# A two-helix minibinder against a GspE N-terminal domain-containing protein

The starting design is a 66-residue minibinder that lays two helices against a largely helical patch of its target, a type II secretion system protein GspE N-terminal domain-containing protein from the Cyanobacteriota/Melainabacteria group. All structures and outcomes here are computed predictions, untested by experiment.

Target sequence, possibly a single domain: MEAKPVRLGELLTAAGVLRREDLNEAVQIANDTGQLIGKVLVMSGYLSKHALQVALNAQSLIRDKVVAPDLALVALAVAANQEISFEDALHQLGWVRKKETVTAKLGELLSAAGVIESSELEKALKKSEDTGQPLGSILLKSKVIDDAVLLFALDQQAAVRDGIVSREDAIRLIAAAPKNSRVTSP

Starting binder: SSEEEEEERDFRKFLKKVLKILKKIKELKQQKPSKENEKKIAELQKELKEALKEWREKMQRRRARQ

Predicted starting complex, target first:
């Protein structure tokens, strides 16, 4: 696994979507004009808008550690070749977004925020494993949390995943979230 | 550079293998479901996973030499 920064041009050339010589020319043009490299690549005809969008998606997901760089490189090449979305290419390669990790993070956020008790979380997680149902649905059906709290927590979870909010800040915000009708423990 | 060109050639060979496997899987999925076709698809999916693993390990070894 490589620790180096993810650069758009390096992804495109490594995936075989863009020739090194064309990248070098586009970099020179971008430097001379002050325009973004991706825009120059598309306007110069070296890269389709589709391939650019796929590469930007790959870059983002590698930076967020959602997809391993080596797999993302292959998926980028597949997506450009087949003119499909980056995520569809990932799925063809056997990648699955980790629902268990997302579910565990939601439960961890809710528990750390003090919105649910550990025993309630444990029961809901077991039922989620047994039935395949999302943790949030189980918590709502059992009336452990209300829908306003769940929706806010899901928004915060997405914000943590996207790097907008730290995990610690998300927990604090969930604990302080406005509620329609709060069901609190004794 | 010649090292980058060698990597590009290696990747393109690997990519052709991946695309070939994916095409076979797609064709089998378009046929009527059968136990034989499901078994063939599972074998192709295992082949794909092994190819991806071997490629990843090859690249890790090459980078470790630098």

The binder's first helix sets Phe11, Phe14, Leu15, Leu19 and Leu22 against a mostly nonpolar surface around target Val74, Ala77 and Val78. Its second helix adds Leu48 and Leu52, both touching target Leu93. At the edge, binder Glu4 forms a salt bridge with target Arg20, and binder Arg56 and Arg63 meet target Asp70. Each mutant is made from, and compared with, the best design so far, called the incumbent. Substitutions are always in the binder.

1. Phenylalanine 11 goes to isoleucine. The original ring, on the first helix, packs against target Ala15, Val74 and Ala77. The predicted verdict is strongly detrimental, and the starting design stays. The mutant has no dependable placement on the target. Isoleucine is nonpolar but shorter and branched near the backbone, so it probably cannot fill the space that the flat ring spans.

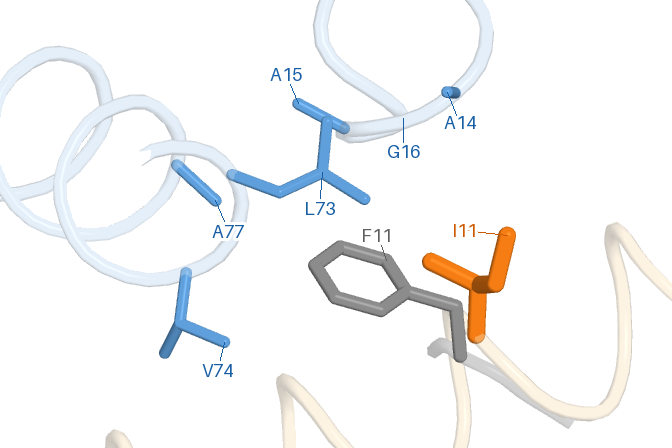
Phenylalanine 11 to isoleucine beside target Ala15, Val74 and Ala77, with the old side chain gray, the new one orange and target residues blue. Each close-up shows one of several predicted models, with close polar atoms joined by dashes; only those that persist from model to model count as bonds in the text.

2. Leucine 52, which rests on target Val74 and Leu93 from the second helix, becomes serine. The predicted effect on binding is very unfavorable, and the substitution is dropped. The complex no longer settles into a clear arrangement. A small, polar serine would leave two greasy target side chains poorly covered.

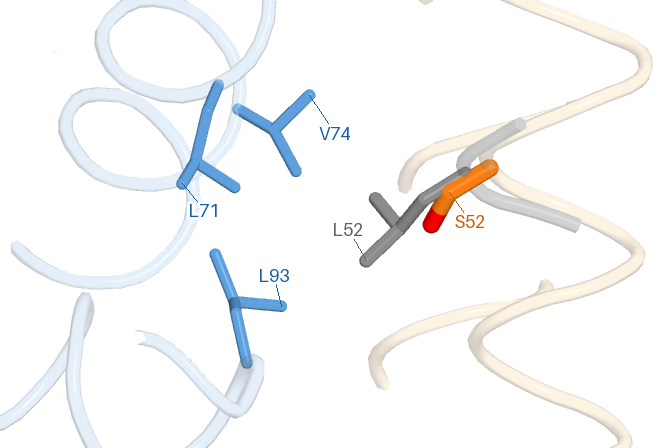
Leucine 52 to serine, laid onto the incumbent's pose, with target Leu71, Val74 and Leu93.

3. Leucine 19 changes to isoleucine. This first-helix leucine lies against target Val78 and Asn81. Against the incumbent, the computed outcome is negative for binding, so leucine stays. The mutant's position is uncertain. The two side chains are isomers, which suggests that shape matters here: moving the branch toward the backbone may spoil the fit, and it also suits a helix less well.

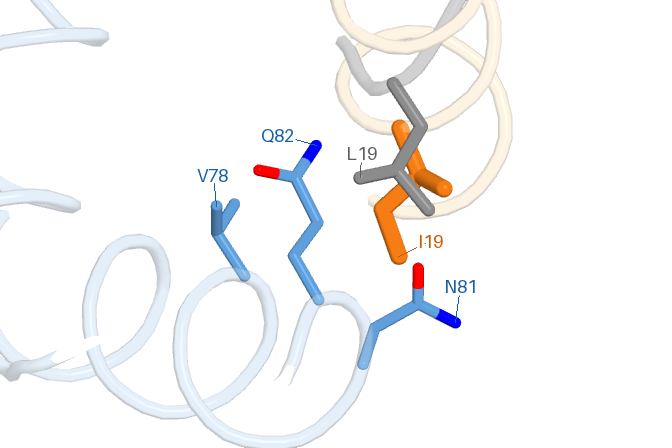
Leucine 19 to isoleucine with target Val78, Asn81 and Gln82.

4. This mutant combines phenylalanine 11 to tyrosine with leucine 52 to glycine. Both original residues touch target Val74, one from each helix. The prediction, in short, is much worse binding, and neither substitution is kept. No reliable docking emerges. Tyrosine brings a hydroxyl to a nonpolar site, while glycine removes a side chain and loosens a helix. Either could be responsible.

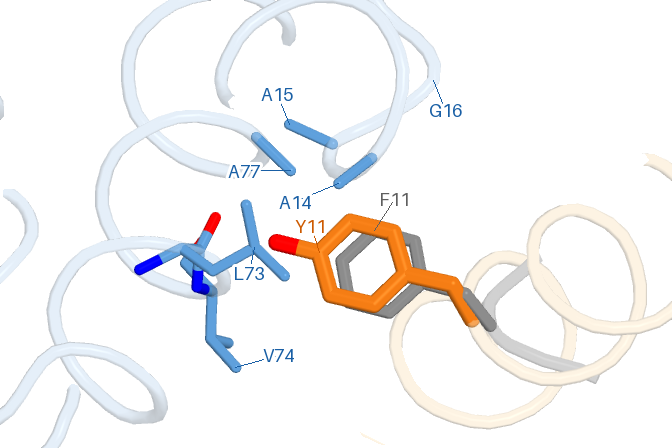
Phenylalanine 11 to tyrosine, laid onto the incumbent's pose, with target Ala15, Leu73, Val74 and Ala77.

5. Phenylalanine 11 to isoleucine returns alongside leucine 48 to methionine. The phenylalanine sits on target Ala15, Val74 and Ala77, and the leucine on target Leu93. The pair is predicted to be highly detrimental and is discarded. The binding geometry is again unresolved. Ile11 alone already causes a large loss, so this says little about Met48 except that it offers no rescue.

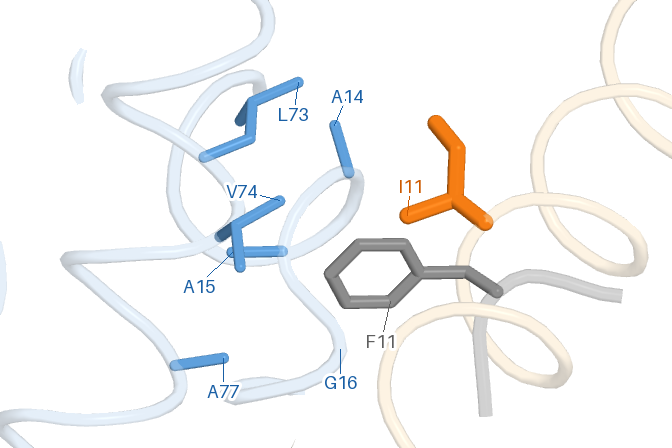
Phenylalanine 11 to isoleucine with target Ala15, Gly16, Val74 and Ala77.

6. Phenylalanine 11 and leucine 52, the pair flanking target Val74, both become methionine. The modelled effect on binding is unfavorable, leaving the incumbent in place. The mutant cannot be positioned with confidence, although the loss is smaller than with the earlier substitutions at these sites. Methionine may preserve some nonpolar coverage while being too flexible to reproduce the original fit.

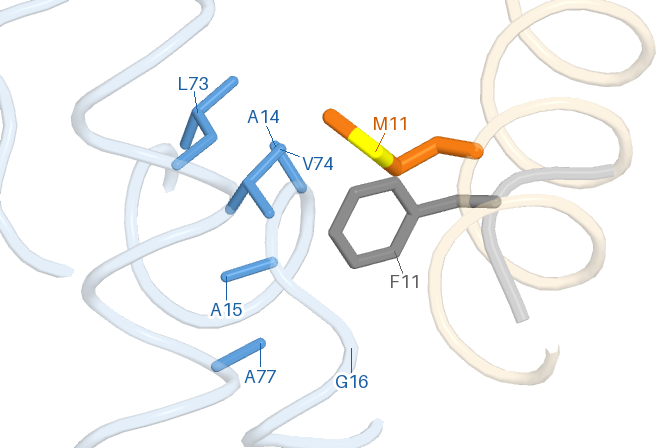
Phenylalanine 11 to methionine with target Ala15, Leu73, Val74 and Ala77.

7. Glutamate 8 goes to glutamine. The glutamate, early in the first helix, only grazes target Thr13 and Arg20. The computed outcome is positive for binding, and this mutant becomes the incumbent. Gln8 still just brushes target Thr13, so the contacts do not explain the gain. One possibility is that a neutral amide is easier than a charged carboxylate to hold at the interface rim.

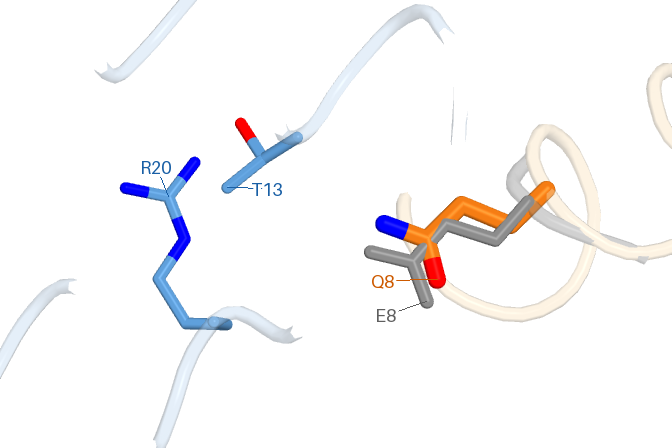
Glutamate 8 to glutamine with target Thr13 and Arg20.

8. Glutamine 8 reverts to glutamate, together with glutamine 60 to alanine. Gln8 lightly touches target Thr13, while Gln60, on the second helix, has no lasting target contact. Weaker binding is expected, and the Gln8 design stays. Neither new residue holds a contact. Binder Glu4 loses its salt bridge to target Arg20, while binder Arg56 gains packing and a salt bridge with target Asp70. Undoing the previous gain is the likely cause.

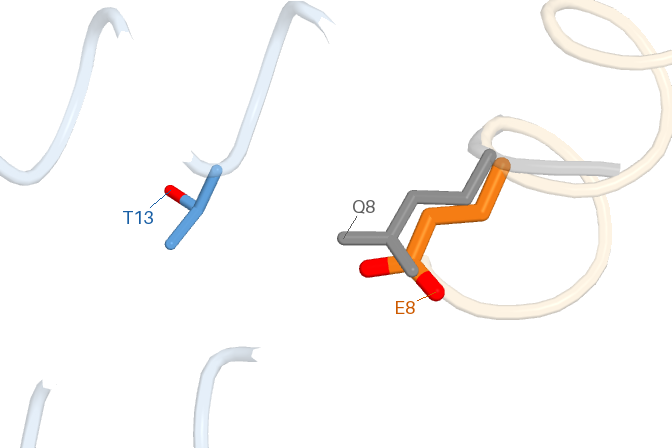
Glutamine 8 to glutamate with target Thr13.

9. Glutamine 60, which makes no consistent contact with the target, goes to alanine alone. The predicted verdict is inconsequential, and the substitution is not adopted. Ala60 also stays clear of the target, and binder Arg56 again gains its interactions with target Asp70, to no evident benefit. This points to Glu8 as the source of the previous mutant's loss.

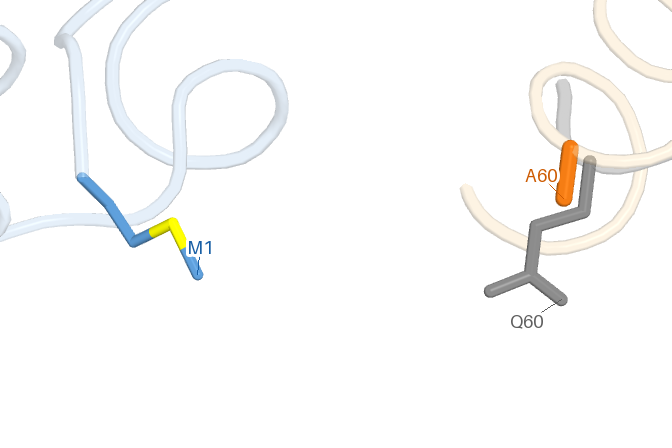
Glutamine 60 to alanine with target Met1.

10. Leucine 19 to alanine is paired with arginine 63 to tyrosine. Leu19 contacts target Val78 and Asn81, whereas Arg63 has no persistent target partner in this incumbent. The effect on predicted binding is severely unfavorable, and both are rejected. The model finds no convincing bound arrangement. Lost packing at position 19 is plausible given its sensitivity to isoleucine, though Tyr63 may contribute.

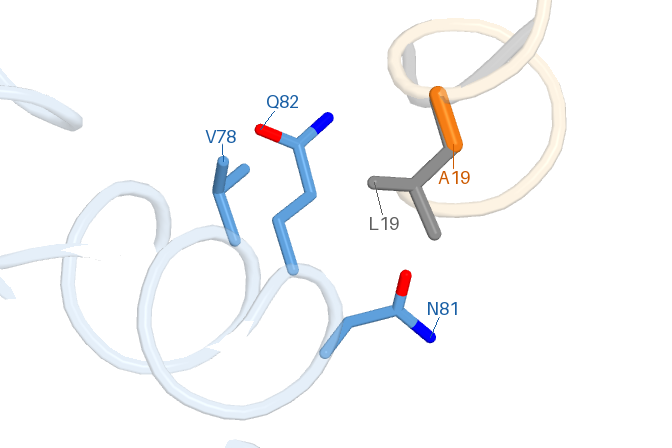
Leucine 19 to alanine, laid onto the incumbent's pose, with target Val78, Asn81 and Gln82.

11. Phenylalanine 11 goes to methionine by itself, replacing the ring that covers target Ala15, Val74 and Ala77. Binding is computed to fall below the incumbent's, so phenylalanine remains. Met11 keeps target Ala15 and Val74 and reaches Leu73, but loses Ala77. A flexible chain can apparently occupy this site without matching the ring's broad, rigid surface.

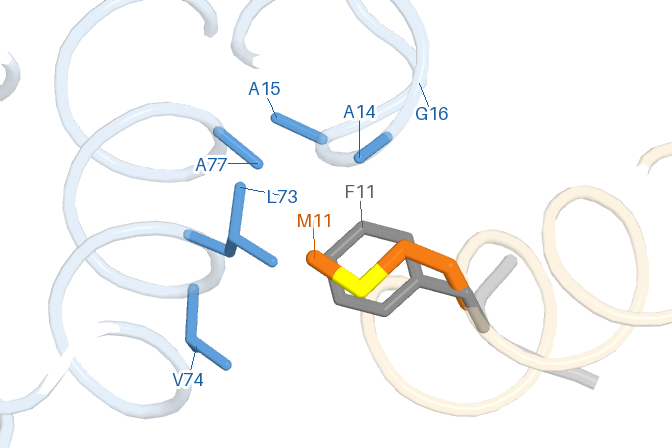
Phenylalanine 11 to methionine with target Ala15, Leu73, Val74 and Ala77.

12. Glutamate 4, the salt-bridge partner of target Arg20, becomes arginine. The prediction comes down to little or no change, and the incumbent keeps Glu4. Arg4 puts a positive charge near target Arg20, turning attraction into potential repulsion. The tolerance suggests that this pairing contributes little, perhaps because water screens charges near the end of the helix.

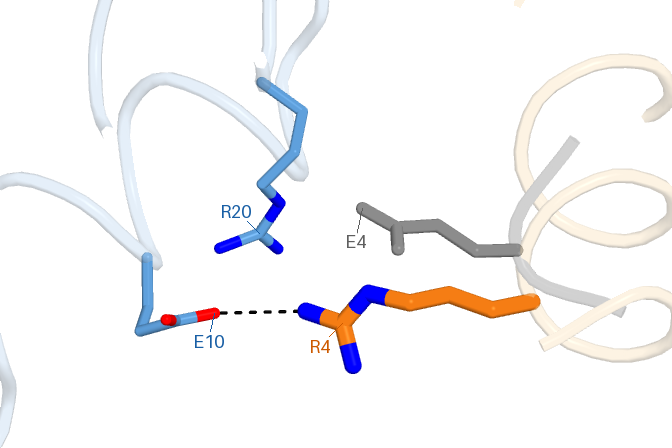
Glutamate 4 to arginine with target Glu10 and Arg20.

13. Phenylalanine 11 to tyrosine comes with valine 18 to methionine. The ring sits on target Ala15, Val74 and Ala77, and the first-helix valine makes only glancing contact with target Val78 and Leu93. The modelled verdict is sharply detrimental, and neither is carried forward. No trustworthy pose results. Both Tyr11 mutants fare badly, consistent with a hydroxyl being unwelcome, but tyrosine is not tested alone and the longer Met18 could crowd the interface.

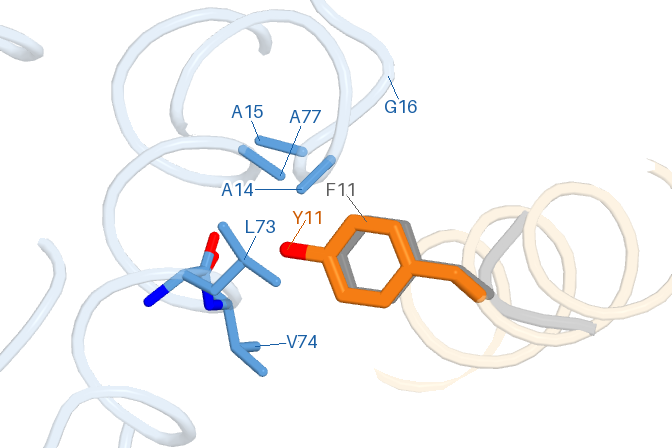
Phenylalanine 11 to tyrosine, laid onto the incumbent's pose, with target Ala15, Leu73, Val74 and Ala77.

14. Leucine 52 changes to glutamate where it meets target Val74 and Leu93. The expected effect on binding is strongly unfavorable, so Leu52 stays. The binder's placement becomes unreliable. A carboxylate between nonpolar side chains would give up water without gaining a partner. Together with the serine result, this argues that the site needs a hydrophobic residue.

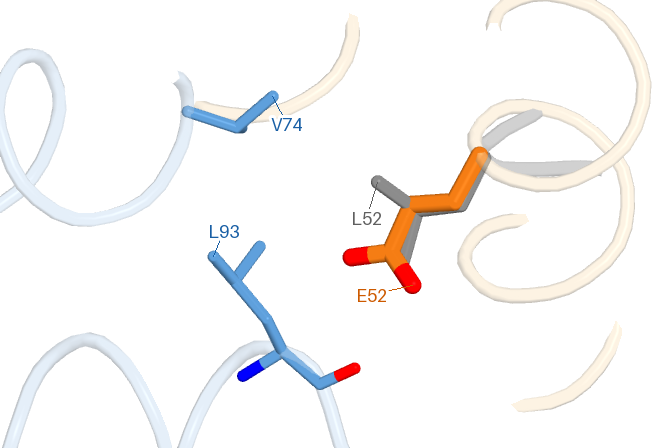
Leucine 52 to glutamate, laid onto the incumbent's pose, with target Val74 and Leu93.

15. Phenylalanine 14 goes to methionine and lysine 49 to glutamine. Phe14 leans on target Val74, while Lys49, on the second helix, has no regular target contact. The computed outcome is positive for binding, and this mutant takes over as the incumbent. Met14 retains the Val74 contact, and Gln49 hydrogen-bonds to the backbone of target Leu93. Binder Phe11 also gains target Leu73, and binder Trp55 now packs on target Asp70 and Val74. The slimmer methionine may let its neighbors settle closer while the amide secures the edge, but their contributions cannot be separated.

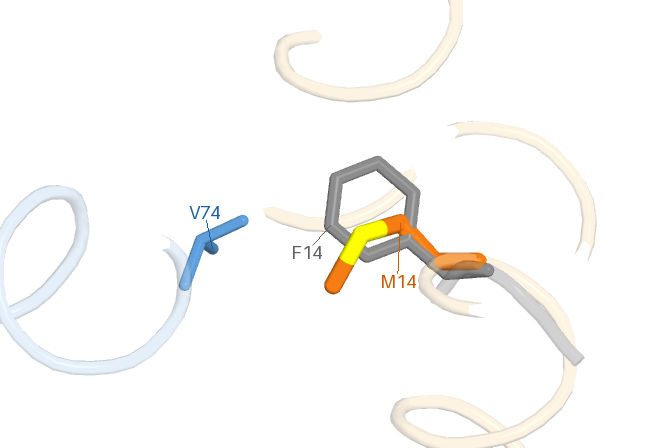
Phenylalanine 14 to methionine with target Val74.

16. Glutamate 4 to glutamine is combined with leucine 15 to tyrosine. Glu4 pairs with target Arg20, and Leu15 sits against target Ala77. The upshot is far weaker predicted binding, and both are dropped. The mutant lacks a well-defined position on the target. Since position 4 tolerates a charge reversal, the likelier cause is a bulky tyrosine in the close fit over Ala77, although it is not tested separately.

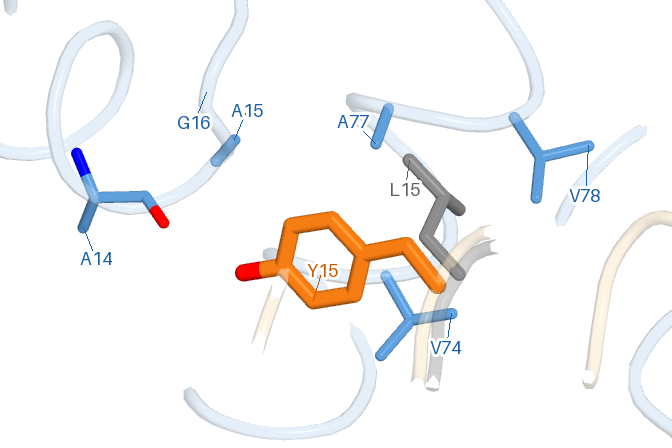
Leucine 15 to tyrosine, laid onto the incumbent's pose, with target Ala14, Ala15, Ala77 and Val78.

The overall best is mutant 15, carrying glutamate 8 to glutamine, phenylalanine 14 to methionine and lysine 49 to glutamine. It is predicted to bind far better than the starting design, with a confidently modelled interface in which binder Gln8 hydrogen-bonds to the backbone of target Thr13 and Ala14.

Final binder: SSEEEEEQRDFRKMLKKVLKILKKIKELKQQKPSKENEKKIAELQKELQEALKEWREKMQRRRARQ

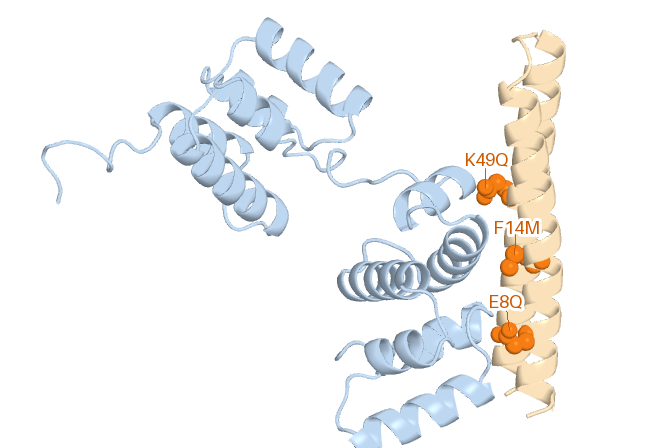
The whole final complex, with the target pale blue, the binder pale orange and side chains that differ from the start as orange spheres.

The predictions favor a closely fitted nonpolar core over target Ala15, Leu73, Val74, Ala77, Val78 and Leu93. The clearest requirements in the binder are phenylalanine at 11, leucine at 19 and a hydrophobic side chain at 52, where leucine does best. Leu15, Leu22, Leu48 and Trp55 complete the packing, though none is tested individually. At the rim, the predictions favor neutral amides that can reach the target backbone: Gln8, and Gln49 in combination with Met14.

They disfavor polar or charged residues at 52, isoleucine at 11 or 19, methionine at 11 and glutamate at 8. Tyrosine at 11 or 15 and alanine at 19 also look risky, on evidence from double mutants only. Peripheral salt bridges to target Arg20 and Asp70 appear to matter much less to predicted binding than the shape of the nonpolar core.